# Minibinder variants against 7,8-dihydroneopterin aldolase

The surface covered by this 94-residue minibinder comprised a short helical stretch, neighbouring strands and a loop bearing methionine and phenylalanine, all on 7,8-dihydroneopterin aldolase from Burkholderiales. Every structure and effect on binding described here was computed, not measured.

Target sequence: MPTRRIFISGLALDARIGILEHERRATQPLHIDAEFDIDIMRNVDDHDIHSVLDYRRLREAIVEECTQAHVNLIETLTEQVAARLLADFDEIRSLRLRISKPMAFSDCAAVGVEIQISR

Starting binder sequence: MSKLEKLFNEVLELIKELREENKDGKELHIALVQDKDGKLKAGVSDDEEELVKFVDEVSENAPKAAAFPVGKGFSKEKAKELARRINEKAKRLN

Computed backbone of the complex, before any changes:
Amino acid sequence: MPTRRIFISGLALDARIGILEHERRATQPLHIDAEFDIDIMRNVDDHDIHSVLDYRRLREAIVEECTQAHVNLIETLTEQVAARLLADFDEIRSLRLRISKPMAFSDCAAVGVEIQISR
Amino acid sequence: MSKLEKLFNEVLELIKELREENKDGKELHIALVQDKDGKLKAGVSDDEEELVKFVDEVSENAPKAAAFPVGKGFSKEKAKELARRINEKAKRLN
């Protein structure tokens, strides 16, 4: 079966993430990378935006979930975002999601968590 | 790239420039903060709890912030120079 991959690369946002007191009160930058494998169920209609899954909705869901509340662990946030995406978008056959903290250490570009989910 | 991330990248270069071969002493930590008016501020300390207080005092109005370890290799003199130059770079970005 043919599939289409939608991707979001380098989405930057500010989130309250972490167990330290300053991490509970202040936001820090997070970087999000996501890939969505979608079954091609209908022909693309160049005159109908609804003939394809709208990546703007995917982006909105990610931003909302990451910024609505403080989360202690980046692992928890990653699972929450993935669960939201799979719940809101039946079209997603598989999802790869990586959430990164670019300012965690002076000697690496980022640290974070990546998950892969298929259904 | 946000102003806070730009400052972070410049701080990484200062760390490389100012670190000494002798790695004795206490580990430094840095906090970088952007307040509600968009102004960048920085704190440098060998006491992580002191940096938490700094972030709390500056962040009462919900700013952006990050704190991270820098490691050893800074004499008292070099740590002061690092703090001074970080704040100069912050002012330039403001």
């Amino acid at each position: 079966m043919p599939t289409r991959r939608i991707f979001i690369s380098g989405l930057a946002l500010d989130a309250r993430i972490g167990i330290l007191e300053h991490e509970r009160r202040a936001t820090q930058p997070l970087h999000i990378d996501a890939e969505f494998d979608i079954d091609i169920m209908r022909n693309v209609d160049d005159h109908d935006i609804h003939s394809v899954l709208d990546y703007r909705r995917l982006r909105e869901a990610i931003v909302e979930e990451c910024t609505q509340a403080h989360v202690n662990l980046i692992e928890t946030l990653t699972e929450q975002v993935a669960a939201r995406l799979l719940a809101d978008f039946d079209e997603i056959r598989s999802l790869r999601l990586r959430i990164s903290k670019p300012m965690a250490f002076s000697d690496c570009a980022a640290v974070g968590v990546e998950i892969q989910i298929s259904r | 790239m946000s102003k806070l991330e730009k400052l972070f990248n410049e701080v990484l270069e200062l760390i490389k420039e100012l670190r000494e071969e002798n790695k004795d002493g206490k580990e430094l930590h840095i906090a970088l903060v952007q307040d509600k008016d968009g102004k960048l501020k920085a704190g440098v300390s060998d006491d992580e709890e002191e940096l938490v207080k700094f972030v709390d005092e500056v962040s009462e109005n919900a700013p952006k912030a990050a704190a991270f370890p820098v490691g050893k290799g800074f004499s008292k003199e070099k740590a002061k120079e690092l703090a001074r130059r970080i704040n100069e770079k912050a002012k330039r970005l403001n």

The binder's first helix faced target Pro29, His31 and the loop around Met103, while its second helix met target His22 and Arg25. Its third strand touched both regions and hydrogen-bonded to the backbone of target Thr27. Each trial changed the incumbent, the best design up to that point, and was compared with it.

## Trial 1: F8L and D56F

F8L replaced binder Phe8, which rested on target Met103 from the first helix. D56F replaced Asp56 of the second helix, the salt-bridge partner of target Arg25. The variant was expected to be a much weaker binder. It could not be placed reliably on the target, and the effects of the two changes could not be separated.

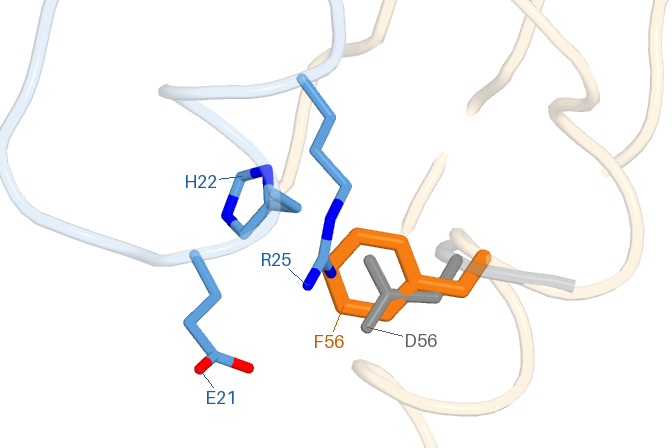
D56F, laid onto the earlier design's pose, with the old side chain gray, the new one orange and target Glu21, His22 and Arg25 blue. Here and below, any dashes link polar atoms that lie close in one sampled model; the text follows the consensus of the predictions, so the two can differ.

## Trial 2: F8M and D56Q

The same binder residues, partners of target Met103 and Arg25, became a flexible methionine and an uncharged glutamine. A weaker binder was expected. Its position was uncertain, so the loss of the ring, the charge or both may have been responsible.

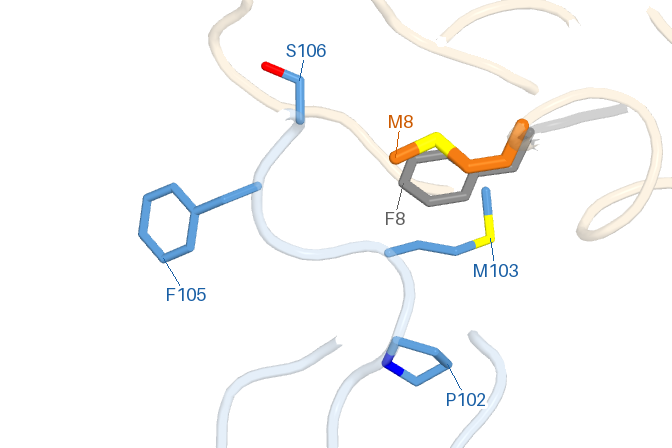
F8M beside target Pro102, Met103, Phe105 and Ser106.

## Trial 3: F68L

In the binder's third strand, Phe68 lay against target Ser106. With F68L, the design was expected to be a much weaker binder. No dependable arrangement emerged, but a shorter, branched side chain may have fitted poorly beside the target loop.

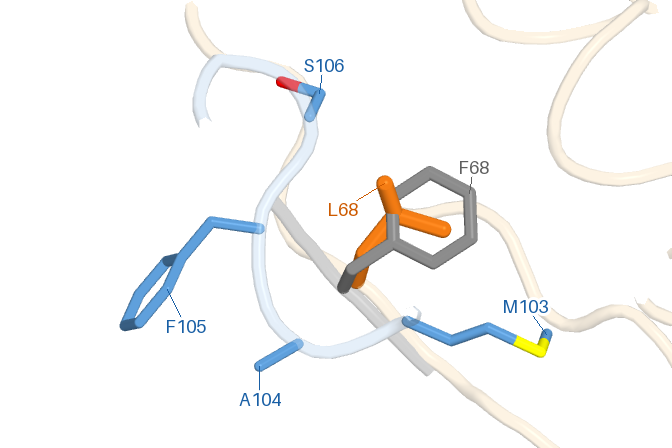
F68L with target Met103, Ala104, Phe105 and Ser106.

## Trial 4: A65V

A65V enlarged a third-strand residue whose backbone hydrogen-bonded to that of target Thr27. Expected binding was about the same, and the change was not kept. Val65 preserved the bond and added contact with target Ala26, as did binder Pro63, while target Pro29 exchanged binder Glu5 for Leu4. The backbone pairing probably mattered more than the side chain.

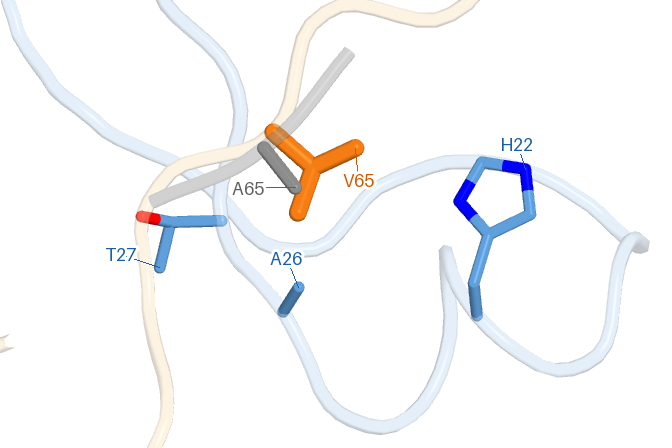
A65V near target His22, Ala26 and Thr27.

## Trial 5: E5Y and A67T

E5Y replaced a first-helix glutamate that touched target Pro29 and hydrogen-bonded to His31, and A67T replaced a third-strand alanine against target His22. This was expected to be a comparable binder, so the incumbent stayed. Tyr5 lay against target His31, Pro102 and Met103 without the hydrogen bond, and Thr67 still met His22. Binder Phe8 also reached target Pro102, and binder Asp56 reached Glu21. Added packing may have offset the lost bond.

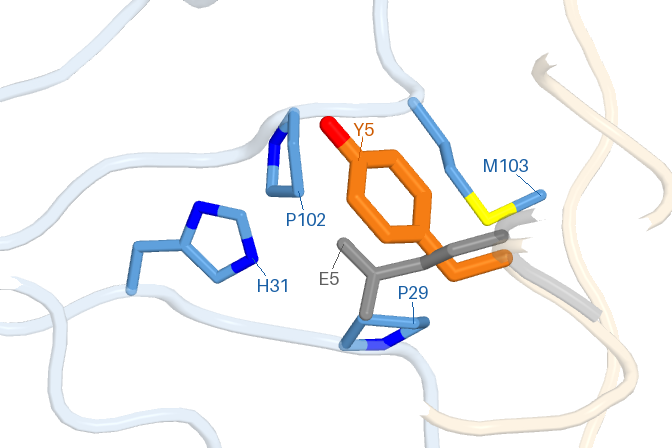
E5Y among target Pro29, His31, Pro102 and Met103.

## Trial 6: F8L and D56Q

Binder Phe8, against target Met103, became leucine, and Asp56, paired with target Arg25, became glutamine. The expectation was a much weaker binder. The model gave no trustworthy contacts. Since trial 2 shared D56Q and lost less, methionine appeared to stand in for phenylalanine better than leucine did, perhaps through its longer reach.

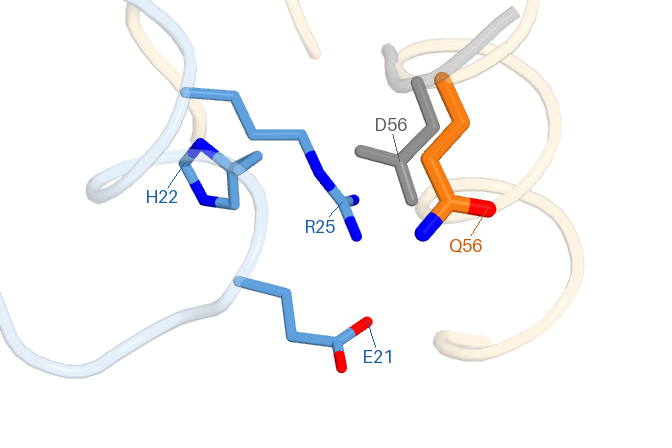
D56Q, overlaid on the earlier design's pose, near target Glu21, His22 and Arg25.

## Trial 7: L12Y

L12Y put an aromatic ring on the binder's first helix, where Leu12 touched target Ser106. It was expected to make a weaker binder. The complex was too uncertain to interpret, though a rigid, bulky ring may be hard to accommodate there.

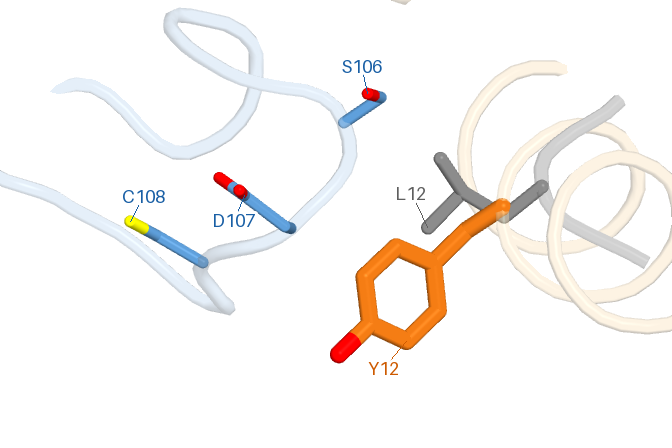
L12Y beside target Ser106, Asp107 and Cys108.

## Trial 8: A67I

Binder Ala67 offered only a methyl group to target His22, and A67I enlarged it. The result was expected to be a stronger binder and became the incumbent. Ile67 kept the same partner, while binder Pro63 gained contact with target Ala26. The larger hydrophobic group probably covered the histidine ring more fully.

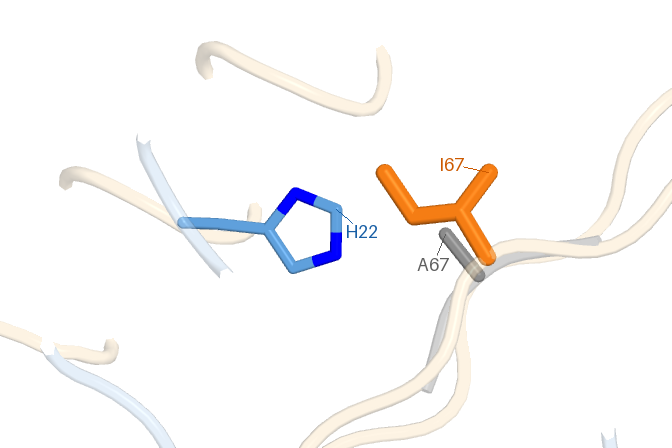
A67I against target His22.

## Trial 9: K64S and I67N

In the binder's third strand, K64S replaced the lysine that formed a salt bridge with target Asp14, and I67N replaced the isoleucine against target His22. Together they were expected to give a much weaker binder. No reliable placement was found. Removing a charge pair and making a hydrophobic contact polar were both plausible costs.

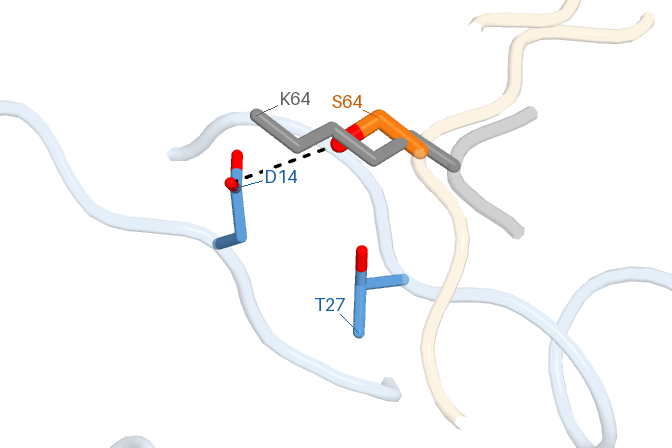
K64S with target Asp14 and Thr27.

## Trial 10: D56Y

D56Y exchanged the binder's salt-bridge partner for target Arg25 for an aromatic residue. Neither a stronger nor a weaker binder was expected, and Asp56 was retained. Tyr56 leaned on target Glu21, His22 and Arg25 and hydrogen-bonded to the backbones of the first two, while binder Val55 lost touch with His22. The salt bridge thus seemed replaceable when other contacts compensated.

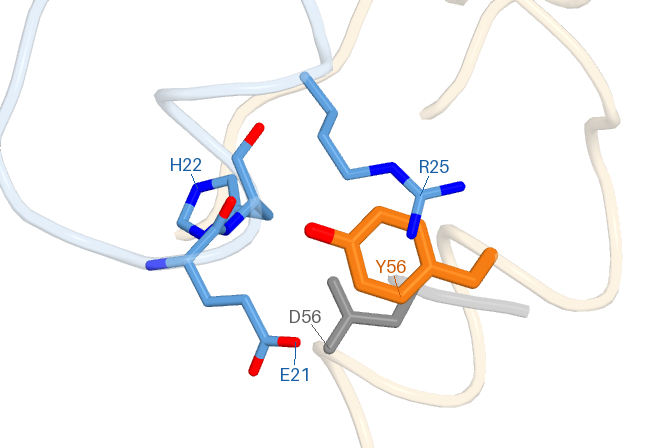
D56Y facing target Glu21, His22 and Arg25.

## Trial 11: L12K

L12K placed a long, positively charged side chain where binder Leu12 met target Ser106. Expected to be a stronger binder, this variant took over as incumbent. Lys12 still touched Ser106 and added a hydrogen bond to the backbone of target Cys108. Its flexible stem likely preserved the packing while bringing an amine within reach of the loop.

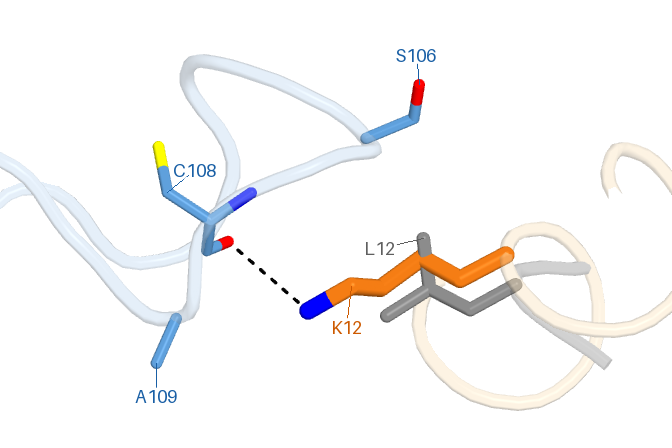
L12K near target Ser106, Cys108 and Ala109.

## Trial 12: V52E and F68M

V52E changed a second-helix valine with no consistent target contact, and F68M changed the phenylalanine against target Ser106. The pair was expected to yield a stronger binder, and both changes were carried forward.

Glu52 nestled against target Glu21 and His22 and hydrogen-bonded to both the backbone and side chain of His22, despite the nearby negative charge of Glu21. Met68 turned to target Met103. Binder Glu5 also gained contact with Met103, and binder Phe8 with target Phe105 and Ser106. The gain could have come from the new hydrogen bonds, closer seating on the loop or both.

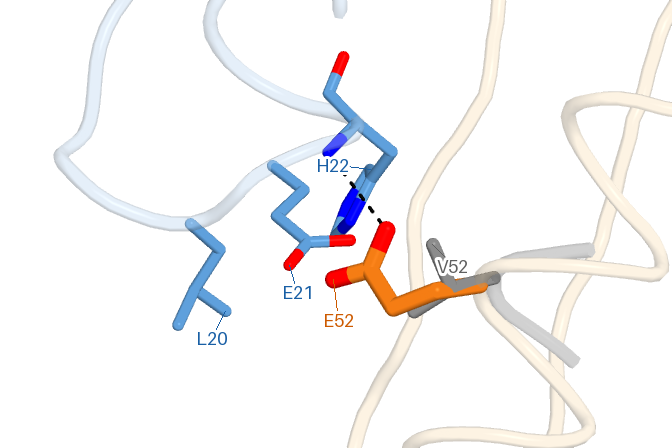
V52E beside target Leu20, Glu21 and His22.

## Trial 13: F8R

F8R introduced a charge where binder Phe8 now touched target Met103, Phe105 and Ser106. A much weaker binder was expected. Arg8 kept only Met103 of those partners, though it hydrogen-bonded to the backbone of target Pro102. Binder Met68 gained target Ser106, but binder Lys12 lost both its contacts and Glu5 lost Met103. Arginine probably disturbed the seating of the first helix.

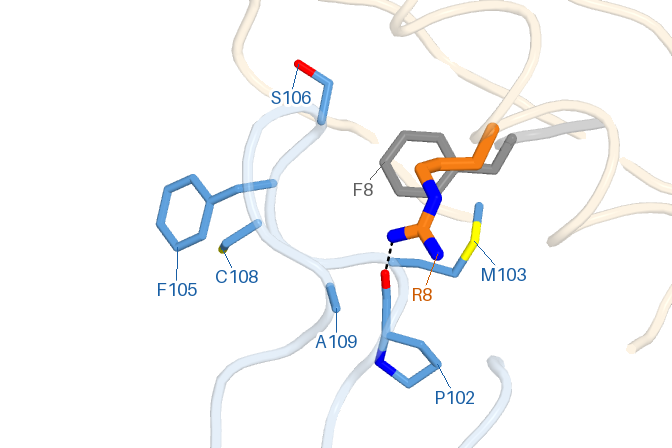
F8R with the target loop, including Pro102, Met103, Phe105 and Ser106.

## Trial 14: K12Y

Binder Lys12 touched target Ser106 and bonded to the backbone of Cys108. Changing it to tyrosine was expected to produce a much weaker binder. As in trial 7, tyrosine here left the placement unresolved, suggesting that its ring could not take the place of a slender, flexible chain.

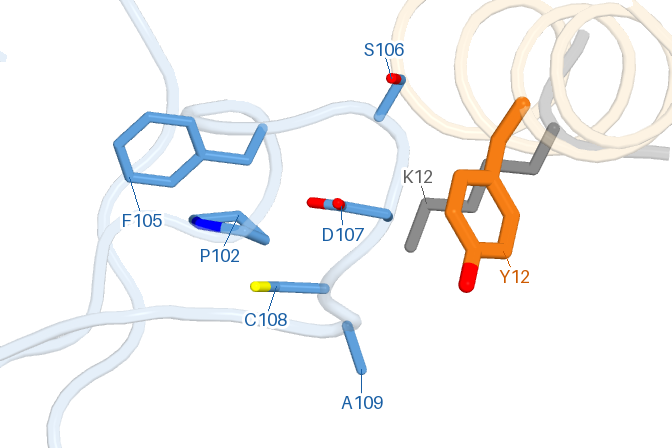
K12Y near target Pro102 and Phe105 through Ala109.

## Trial 15: K64R and M68Y

K64R altered the binder's partner for target Asp14, and M68Y altered a residue resting on target Met103. This design was expected to be a much weaker binder. Arg64 kept the salt bridge, whereas Tyr68 moved to target Ser106, and binder Phe8 left target Phe105 and Ser106 for Pro102. A ring at position 68 may have competed with Phe8 for the loop, although neither change was tested alone.

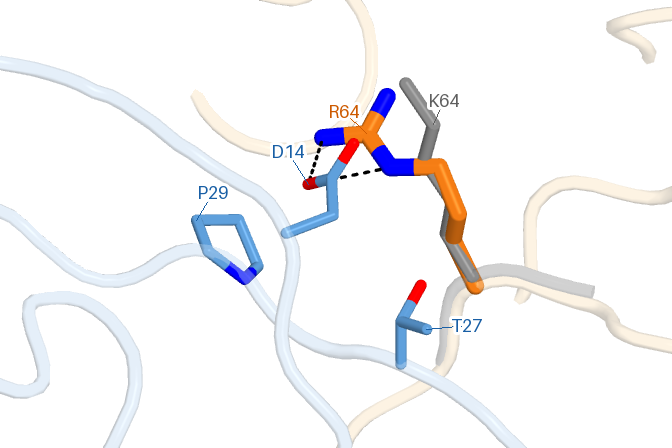
K64R with target Asp14, Thr27 and Pro29.

## Trial 16: F8Y

F8Y added a hydroxyl to the binder ring that lay against target Met103, Phe105 and Ser106. The expected result was a much weaker binder. Tyr8 stayed on Met103 but traded its other packing for hydrogen bonds to the backbones of Phe105 and Ser106, and binder Glu5 lost Met103. Those bonds may not have repaid the cost of burying a polar group.

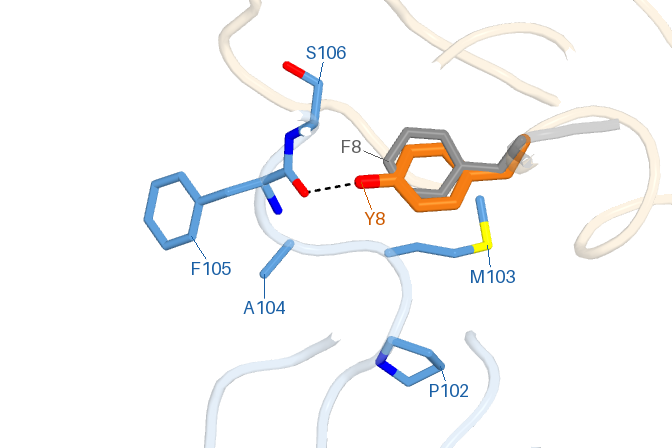
F8Y against target Pro102 through Ser106.

## Trial 17: E5S and V70H

E5S shortened binder Glu5, which touched target Pro29, His31 and Met103 and hydrogen-bonded to His31. V70H enlarged a third-strand valine that only grazed target Ser106. The variant was expected to be a much weaker binder. Without a credible model of the complex, lost contacts at position 5 could not be distinguished from possible crowding at position 70.

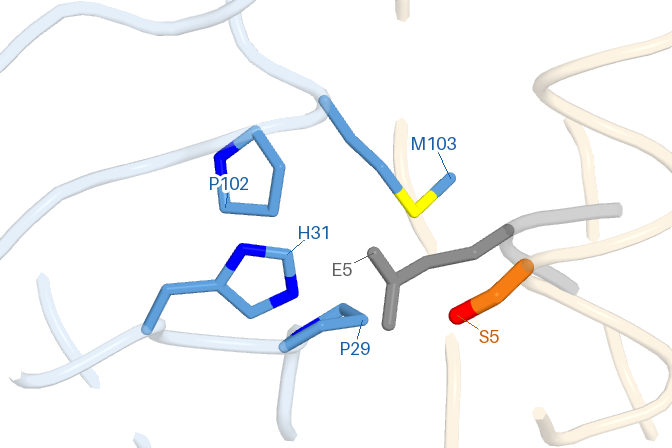
E5S near target Pro29, His31, Pro102 and Met103.

## Trial 18: F8L

F8L alone replaced the binder ring spanning target Met103, Phe105 and Ser106 with a smaller hydrophobic group. It was expected to leave a much weaker binder. Leu8 reached only target Pro102 and Met103, and binder Glu5 lost Met103. Binder Leu4 gained target Pro29, and Lys12 bonded to the backbones of target Pro102 and Ala109, but these additions apparently could not replace the ring's broad coverage.

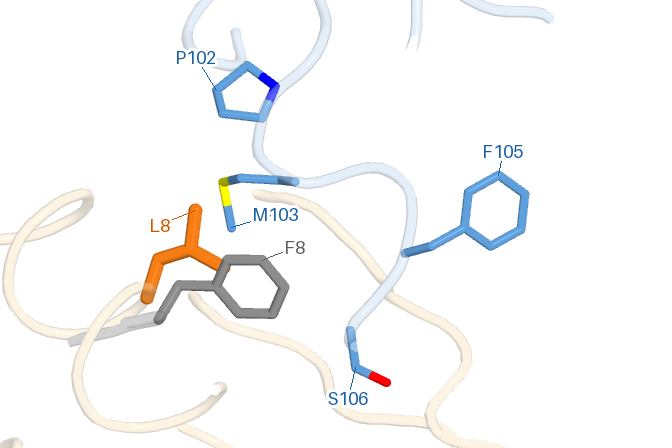
F8L beside target Pro102, Met103, Phe105 and Ser106.

## Trial 19: E52Y

E52Y replaced the binder glutamate that sat near the like charge of target Glu21 and hydrogen-bonded to His22. A weaker binder was the expected outcome. Tyr52 merely brushed target Leu20 and His22, and binder Val55 lost its His22 contact. The glutamate's hydrogen bonds therefore seemed to outweigh any repulsion.

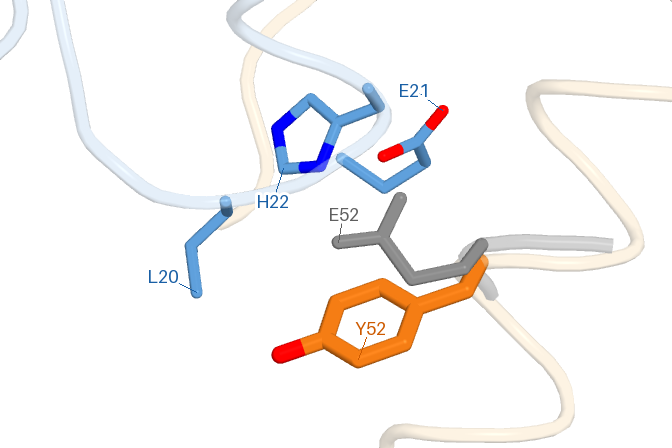
E52Y with target Leu20, Glu21 and His22.

## The final design

The best design was that of trial 12, which carried L12K, V52E, A67I and F68M. It was expected to be a much stronger binder than the start, and its interface was predicted with confidence.

Final binder sequence: MSKLEKLFNEVKELIKELREENKDGKELHIALVQDKDGKLKAGVSDDEEELEKFVDEVSENAPKAAIMPVGKGFSKEKAKELARRINEKAKRLN

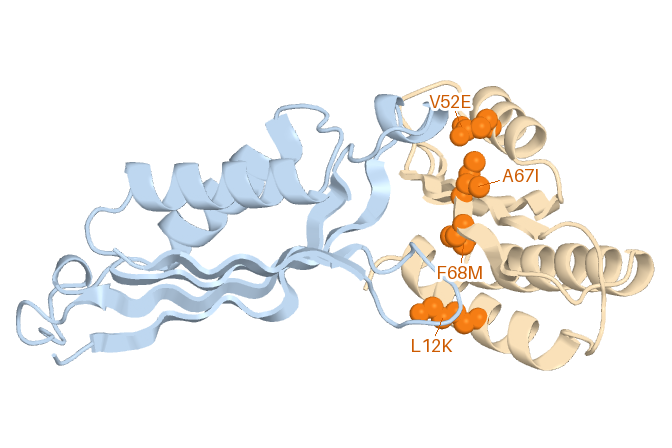
The whole final complex, with the target pale blue, the binder pale orange and side chains that differ from the start as orange spheres.

## What this target wants from a binder

At the target's Met103 loop, the predictions favored phenylalanine at binder position 8 for broad nonpolar contact, and lysine at 12 to reach the backbone. Methionine at 68 suited this arrangement, although it was only introduced alongside V52E. Around target His22, they favored hydrophobic isoleucine at binder position 67 and hydrogen-bonding glutamate at 52.

The best design also retained backbone pairing with target Thr27, and the polar links from binder Glu5, Asp56 and Lys64 to target His31, Arg25 and Asp14, respectively. Tyrosine at binder position 56 and valine at 65 were tolerated without predicted gain.

The predictions argued against smaller or more polar residues at binder position 8, tyrosine at 12 or 52, and leucine at 68. Extra hydrogen bonds appeared to help when they added to existing packing, but not when they displaced the aromatic contact with the target loop.